The target is a bacterial EPS-associated MarR family transcriptional regulator.

Target sequence: MSSLYEESHLKVLRLLESNPQLSQRELAEALGVSVGKVNYCLNALIDKGLVKIQNFRNNKNKRVYAYLLTPKGIAEKAEMTVQFLQRKMVEYELLREEIERLRLEIDDPNTIIENN

Starting minibinder sequence: SEDEAEVMDLLEDVFVEVVRARRRGEEPGSEYGRMMLNIRETAKGADDYDAKYAELFDLALARLRAARQ

Computed backbone of the complex, before any changes:
Amino acid sequence: MSSLYEESHLKVLRLLESNPQLSQRELAEALGVSVGKVNYCLNALIDKGLVKIQNFRNNKNKRVYAYLLTPKGIAEKAEMTVQFLQRKMVEYELLREEIERLRLEIDDPNTIIENN
Amino acid sequence: SEDEAEVMDLLEDVFVEVVRARRRGEEPGSEYGRMMLNIRETAKGADDYDAKYAELFDLALARLRAARQ
Repeated sequence: MSSLYEESHLKVLRLLESNPQLSQRELAEALGVSVGKVNYCLNALIDKGLVKIQNFRNNKNKRVYAYLLTPKGIAEKAEMTVQFLQRKMVEYELLREEIERLRLEIDDPNTIIENN
Repeated sequence: SEDEAEVMDLLEDVFVEVVRARRRGEEPGSEYGRMMLNIRETAKGADDYDAKYAELFDLALARLRAARQ
């Protein structure tokens, strides 16, 4: 599974942990992705036993659903957070190195673009 | 606005129907639930299953929105 899909799964879990009554449309808006992408992610999380569906009634007595993290989902979210952080720290170091190389290029008197 | 809310409410109901039917090892009873199952089967033939599923789902949703206007 690509890191893009792992990131999407973590973002959904994070949003649901704070806001379990978010609809698929609201999740899509919050994540900046299509409803179909959210539908896929939510299906995958439920199939893995990380999320469960609970019936609710809102203020208008309409039946709505909440997407709750299971104990397994909470544990998996914690592990995914550590892995995501580790990956982002590597990306940060690589970016820092690239920025330093570019800074040295600007300060180098032999820079092809502008030397004097 | 009311038409969009009705579509999204239907989406949530159909989603729950499909999830619960799958847990029981059953086919969904509604036409829309069977459409969702068909999207999964169709996407299995693609190189990128995740992307194909999302594409087919968004297309189906667009058609549902158009039909209810």

All structures and binding effects described here are predicted by computation rather than measured.

Q: What follows from changing the binder's aspartate 48 to methionine, in helix 3?

A: The replacement is predicted to be severely damaging. Asp48 has no lasting contact with the target, yet with Met48 the binder cannot be placed reliably. The contacts do not explain this.

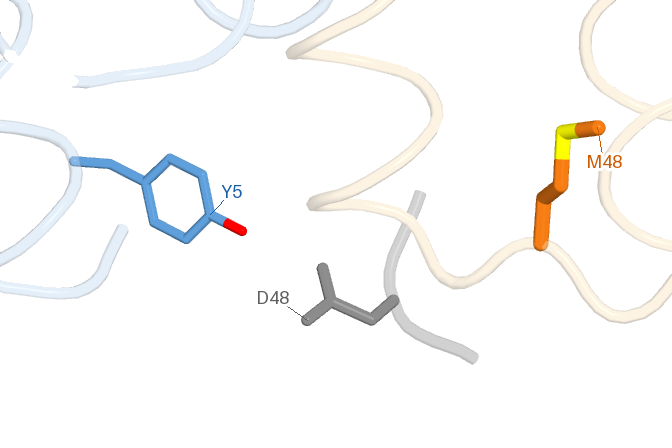
Aspartate 48 (gray) to methionine (orange), overlaid on the parent's pose, with target Tyr5 in blue. Dashes in these pictures mark polar contacts in a single prediction; the text goes by what most predictions agree on, which may be fewer bonds.

Q: How does glutamate 12 to aspartate, in helix 1, compare with the parent sequence?

A: It is inferior by the score. Asp12 keeps the hydrogen bonds to the target's Gln24 backbone and Tyr67 but no longer rests against Tyr65, and binder Asp9 loses its salt bridge to target Lys62. With the charge unchanged, glutamate's extra reach seems to matter.

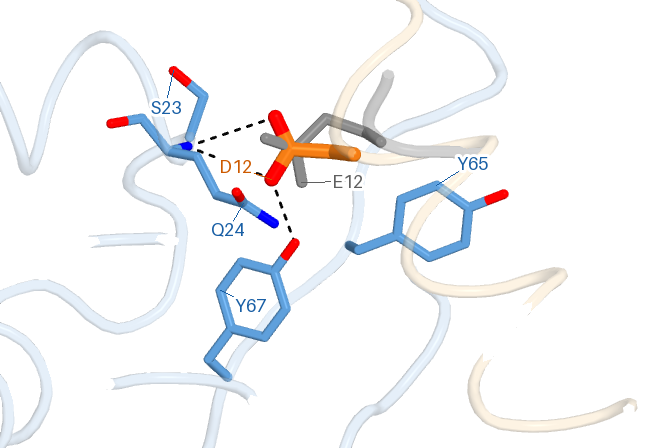
Glutamate 12 to aspartate, with target Ser23, Gln24, Tyr65 and Tyr67.

Q: What is the effect of valine 19 to isoleucine, also in helix 1?

A: It is predicted to be tolerated, without gain, so valine stays. Both side chains lie against target Ile46 and Ile53, a hydrophobic patch that apparently accepts an extra carbon without rewarding it.

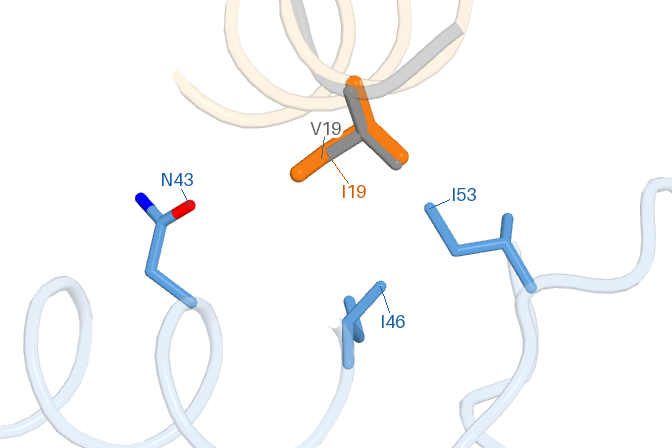
Valine 19 to isoleucine, with target Asn43, Ile46 and Ile53.

Q: How does aspartate 58 to serine fare in helix 3?

A: It is computed to be unfavorable. Asp58 hydrogen-bonds to target Ser34 and the backbone of Gly36, whereas serine makes no stable contact. Binder Ala54 and Leu61 also part from target Gly36 and Val35. A carboxylate probably suits this spot because backbone NH groups are exposed at the start of a helix.

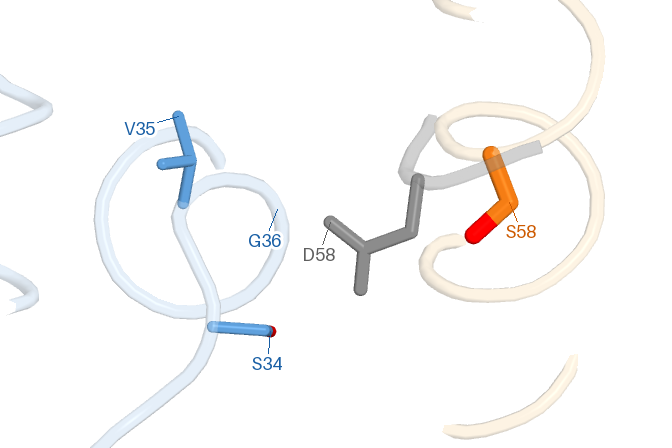
Aspartate 58 to serine, with target Ser34, Val35 and Gly36.

Q: What about phenylalanine 15 to isoleucine, in helix 1?

A: This candidate is inferior by the score. Ile15 still meets target Leu42, Asn43 and Ile46 but misses the ring's packing against Gln24 and Tyr67. Binder Leu11 gains a backbone hydrogen bond to target Gln24, while binder Asp9 and Tyr53 lose their bonds to Lys62 and Asn43. The smaller side chain seems unable to span the site.

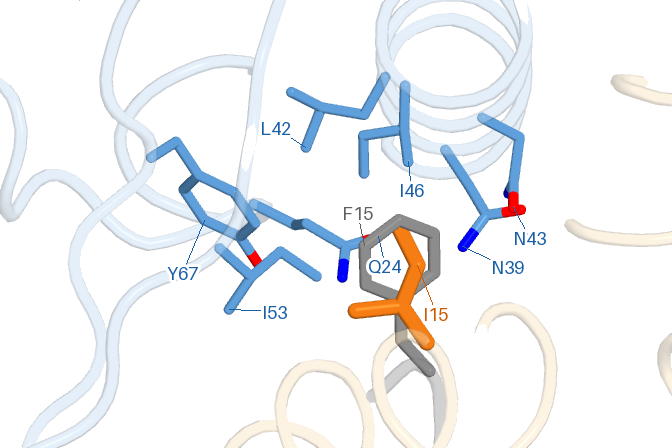
Phenylalanine 15 to isoleucine, with target Gln24, Leu42, Asn43, Ile46 and Tyr67.

Q: What does glutamate 12 to methionine do in helix 1?

A: It is computed to be highly unfavorable, and no dependable binding arrangement emerges. Methionine has similar length but lacks the carboxylate that bonds to the target's Gln24 backbone and Tyr67. Taken with Asp12, this suggests that the position needs both reach and good hydrogen-bond acceptors.

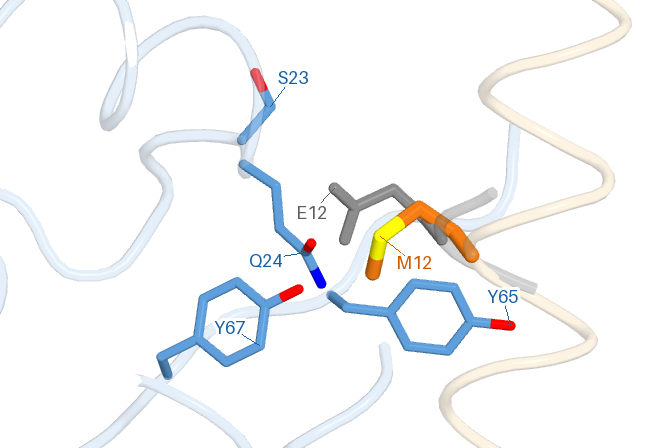
Glutamate 12 to methionine, with target Ser23, Gln24, Tyr65 and Tyr67.

Q: How does arginine 22 to tyrosine, late in helix 1, turn out?

A: It is predicted to be very damaging. Arg22 forms a salt bridge with target Asp47 and a hydrogen bond with Asn43, while the tyrosine candidate has no convincing position on the target. Losing the positive charge opposite that aspartate is a plausible cause.

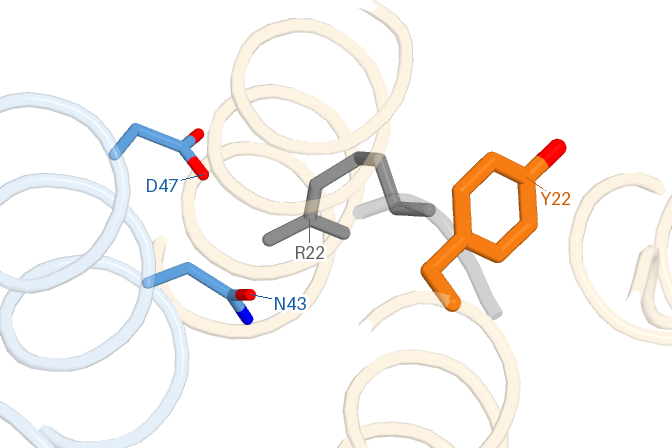
Arginine 22 to tyrosine, overlaid on the parent's pose, with target Asn43 and Asp47.

Q: What comes of tyrosine 53 to phenylalanine, in helix 3?

A: By the score, it is far inferior to the parent sequence. Phe53 stays against target Tyr40, but the hydrogen bonds to Asn39 and Asn43 disappear, as does packing with Asn39. Binder Ala54 and Leu61 lose their contacts too, so the hydroxyl may help seat the whole helix.

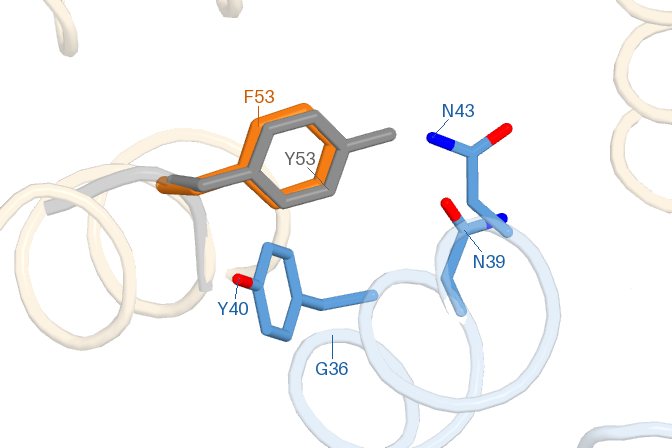
Tyrosine 53 to phenylalanine, with target Gly36, Asn39, Tyr40 and Asn43.

Q: How does phenylalanine 15 to valine fare in helix 1?

A: It is computed to be strongly unfavorable. Where the ring is well packed, valine only grazes target Gln24, Asn39, Asn43, Ile46 and Ile53. The decline from phenylalanine through isoleucine to valine suggests that this site rewards bulk.

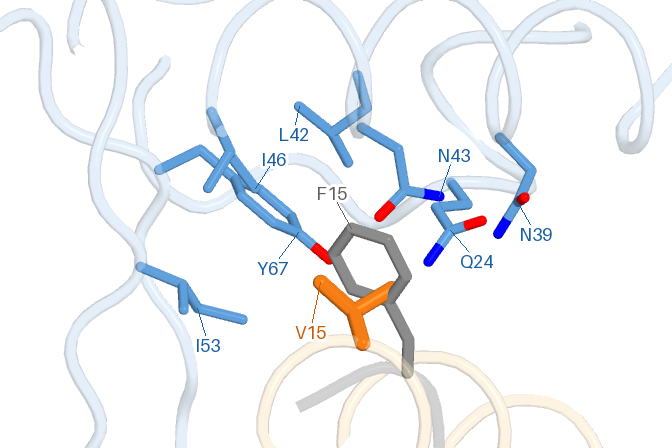
Phenylalanine 15 to valine, with target Gln24, Asn39, Leu42, Asn43, Ile46, Ile53 and Tyr67.

Q: What happens with alanine 51 to glutamate, in helix 3?

A: The replacement is predicted to be severely damaging. Ala51 makes no persistent target contact, but with the larger, charged glutamate the binder's placement becomes uncertain. No lost contact at this position accounts for the result.

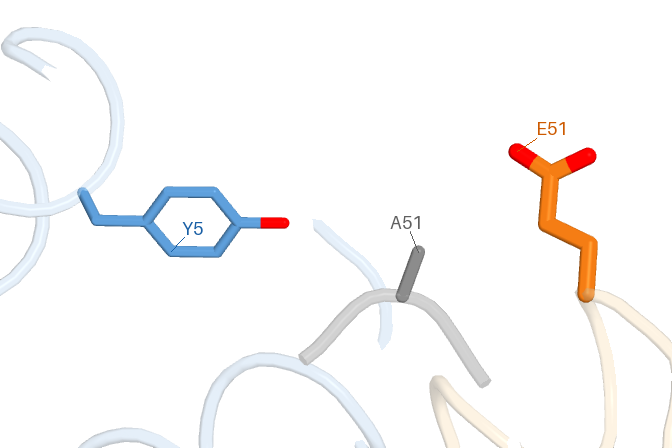
Alanine 51 to glutamate, overlaid on the parent's pose, with target Tyr5.

Q: And aspartate 13 to isoleucine, in helix 1?

A: This candidate is far inferior by the score. Asp13 both touches and hydrogen-bonds to target Tyr65, which isoleucine merely brushes. That tyrosine appears to need a polar partner here.

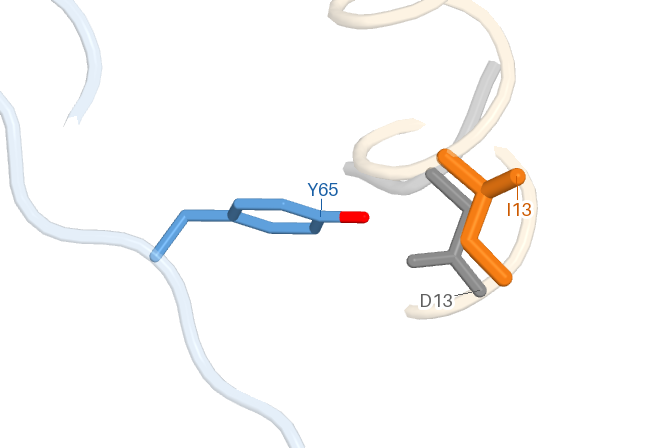
Aspartate 13 to isoleucine, with target Tyr65.

Q: What results from arginine 20 to lysine, in helix 1?

A: It is computed to be about neutral, and arginine stays. The hydrogen bond from Arg20 to target Asn55 gives way to a glancing contact, so that bond probably contributes little, at least while the positive charge remains.

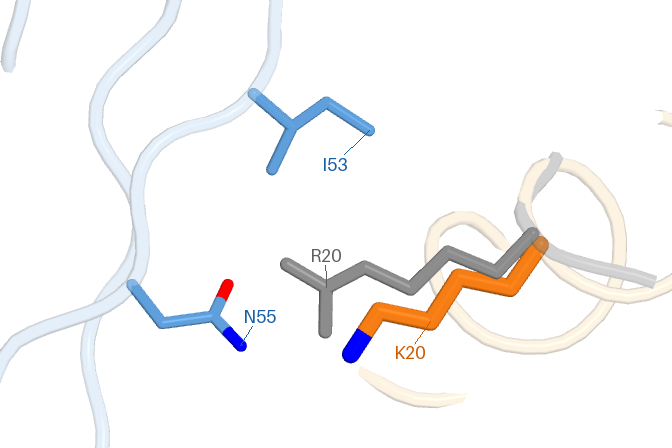
Arginine 20 to lysine, with target Ile53 and Asn55.

Q: How does aspartate 58 to isoleucine, in helix 3, compare?

A: It is predicted to be highly damaging. As with serine, the hydrogen bonds to target Ser34 and Gly36 vanish, along with the packing of binder Ala54 and Leu61. The steeper cost may reflect putting a branched, nonpolar group beside a polar site.

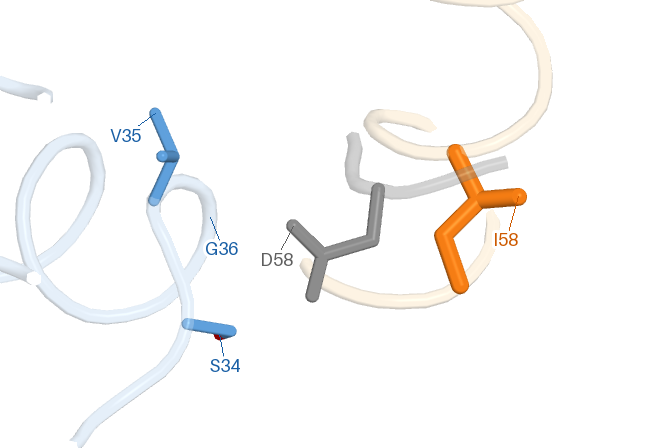
Aspartate 58 to isoleucine, with target Ser34, Val35 and Gly36.

Q: What is the effect of methionine 8 to aspartate, in helix 1?

A: It is computed to be favorable, and this candidate becomes the parent sequence. Met8 lies against target Arg25 and Val35. Asp8 gives up Val35 but stays beside Arg25 and forms a salt bridge with it, while binder Glu12 gains a hydrogen bond to target Gln24. Pairing with the arginine's charge seems worth more than the lost hydrophobic contact.

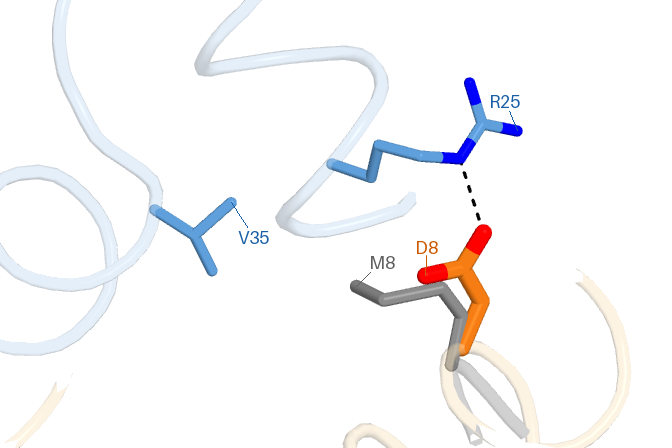
Methionine 8 to aspartate, with target Arg25 and Val35.

Q: What about alanine 46 to proline, early in helix 3?

A: It is predicted to be advantageous and joins Asp8 in the parent sequence. Ala46 has no consistent contact, whereas the proline ring sits against target Tyr40. Binder Asp47 gains a salt bridge to target Lys37, and binder Arg40 now touches and hydrogen-bonds to target Asn43. In exchange, binder Glu12 and Arg22 lose hydrogen bonds to target Gln24 and Asn43, and binder Phe15 leaves target Tyr67. Proline pairs well with aromatic rings and suits a helix's first turn, and either property could contribute.

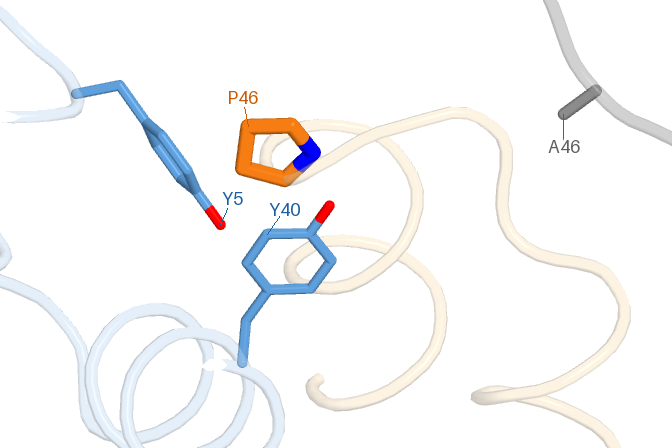
Alanine 46 to proline, with the two binders superimposed and target Tyr5 and Tyr40 drawn.

Q: How does arginine 40 to histidine fare in helix 2?

A: It is predicted to be tolerated but brings no gain, so arginine stays. His40 still touches target Asn43 but loses the hydrogen bond to it and the salt bridge to target Asp47. These seem dispensable, perhaps because binder Arg22 also pairs with that aspartate.

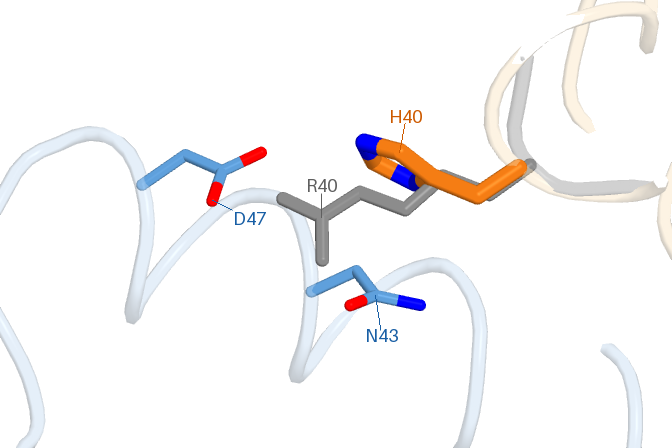
Arginine 40 to histidine, with target Asn43 and Asp47.

The best design combines methionine 8 to aspartate with alanine 46 to proline. It is far superior to the start by the score, and its interface is predicted with confidence.

Final sequence: SEDEAEVDDLLEDVFVEVVRARRRGEEPGSEYGRMMLNIRETAKGPDDYDAKYAELFDLALARLRAARQ

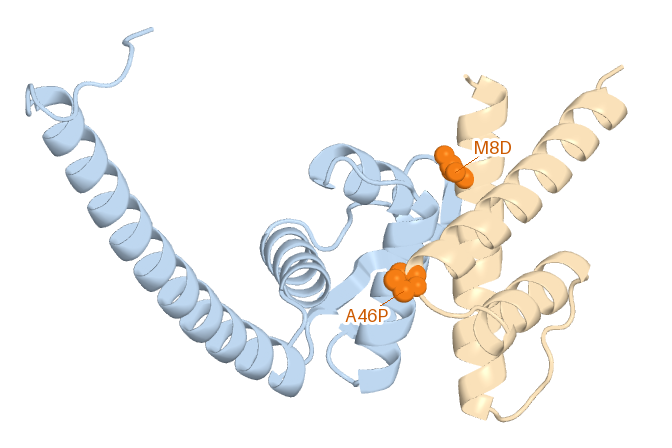
The final complex, with the target pale blue, the binder pale orange and the side chains that differ from the start as orange spheres.

Against this target, the predictions favor a binder whose helix 1 offers an acid at position 8 near target Arg25, a full-length glutamate at 12 for the Gln24 backbone and Tyr67, and a hydrogen-bonding aspartate at 13 for Tyr65. They also favor a large aromatic at 15 against target Leu42, Asn43 and Ile46, valine or isoleucine at 19 for Ile46 and Ile53, and arginine at 22 opposite target Asp47. Binder positions 20 and 40 each accept the one alternative tried.

In helix 3, they favor proline at 46 against target Tyr40, with binder Asp47 near target Lys37, and a tyrosine hydroxyl for target Asn39 and Asn43. This helix sits differently in the final model: binder Tyr49 takes over those asparagines, Asp50 bonds to target Ser34 in place of Asp58, and Tyr53 lies against target Val35, Gly36 and Asn39. The lessons from positions 53 and 58 may therefore apply to whichever binder residues face those sites.

The predictions argue against shrinking binder residues 12 or 15, removing the polar groups at 12, 13, 53 or 58, or putting tyrosine at 22. They also disfavor methionine at 48 and glutamate at 51, a reminder that a position without target contacts is not necessarily free to change.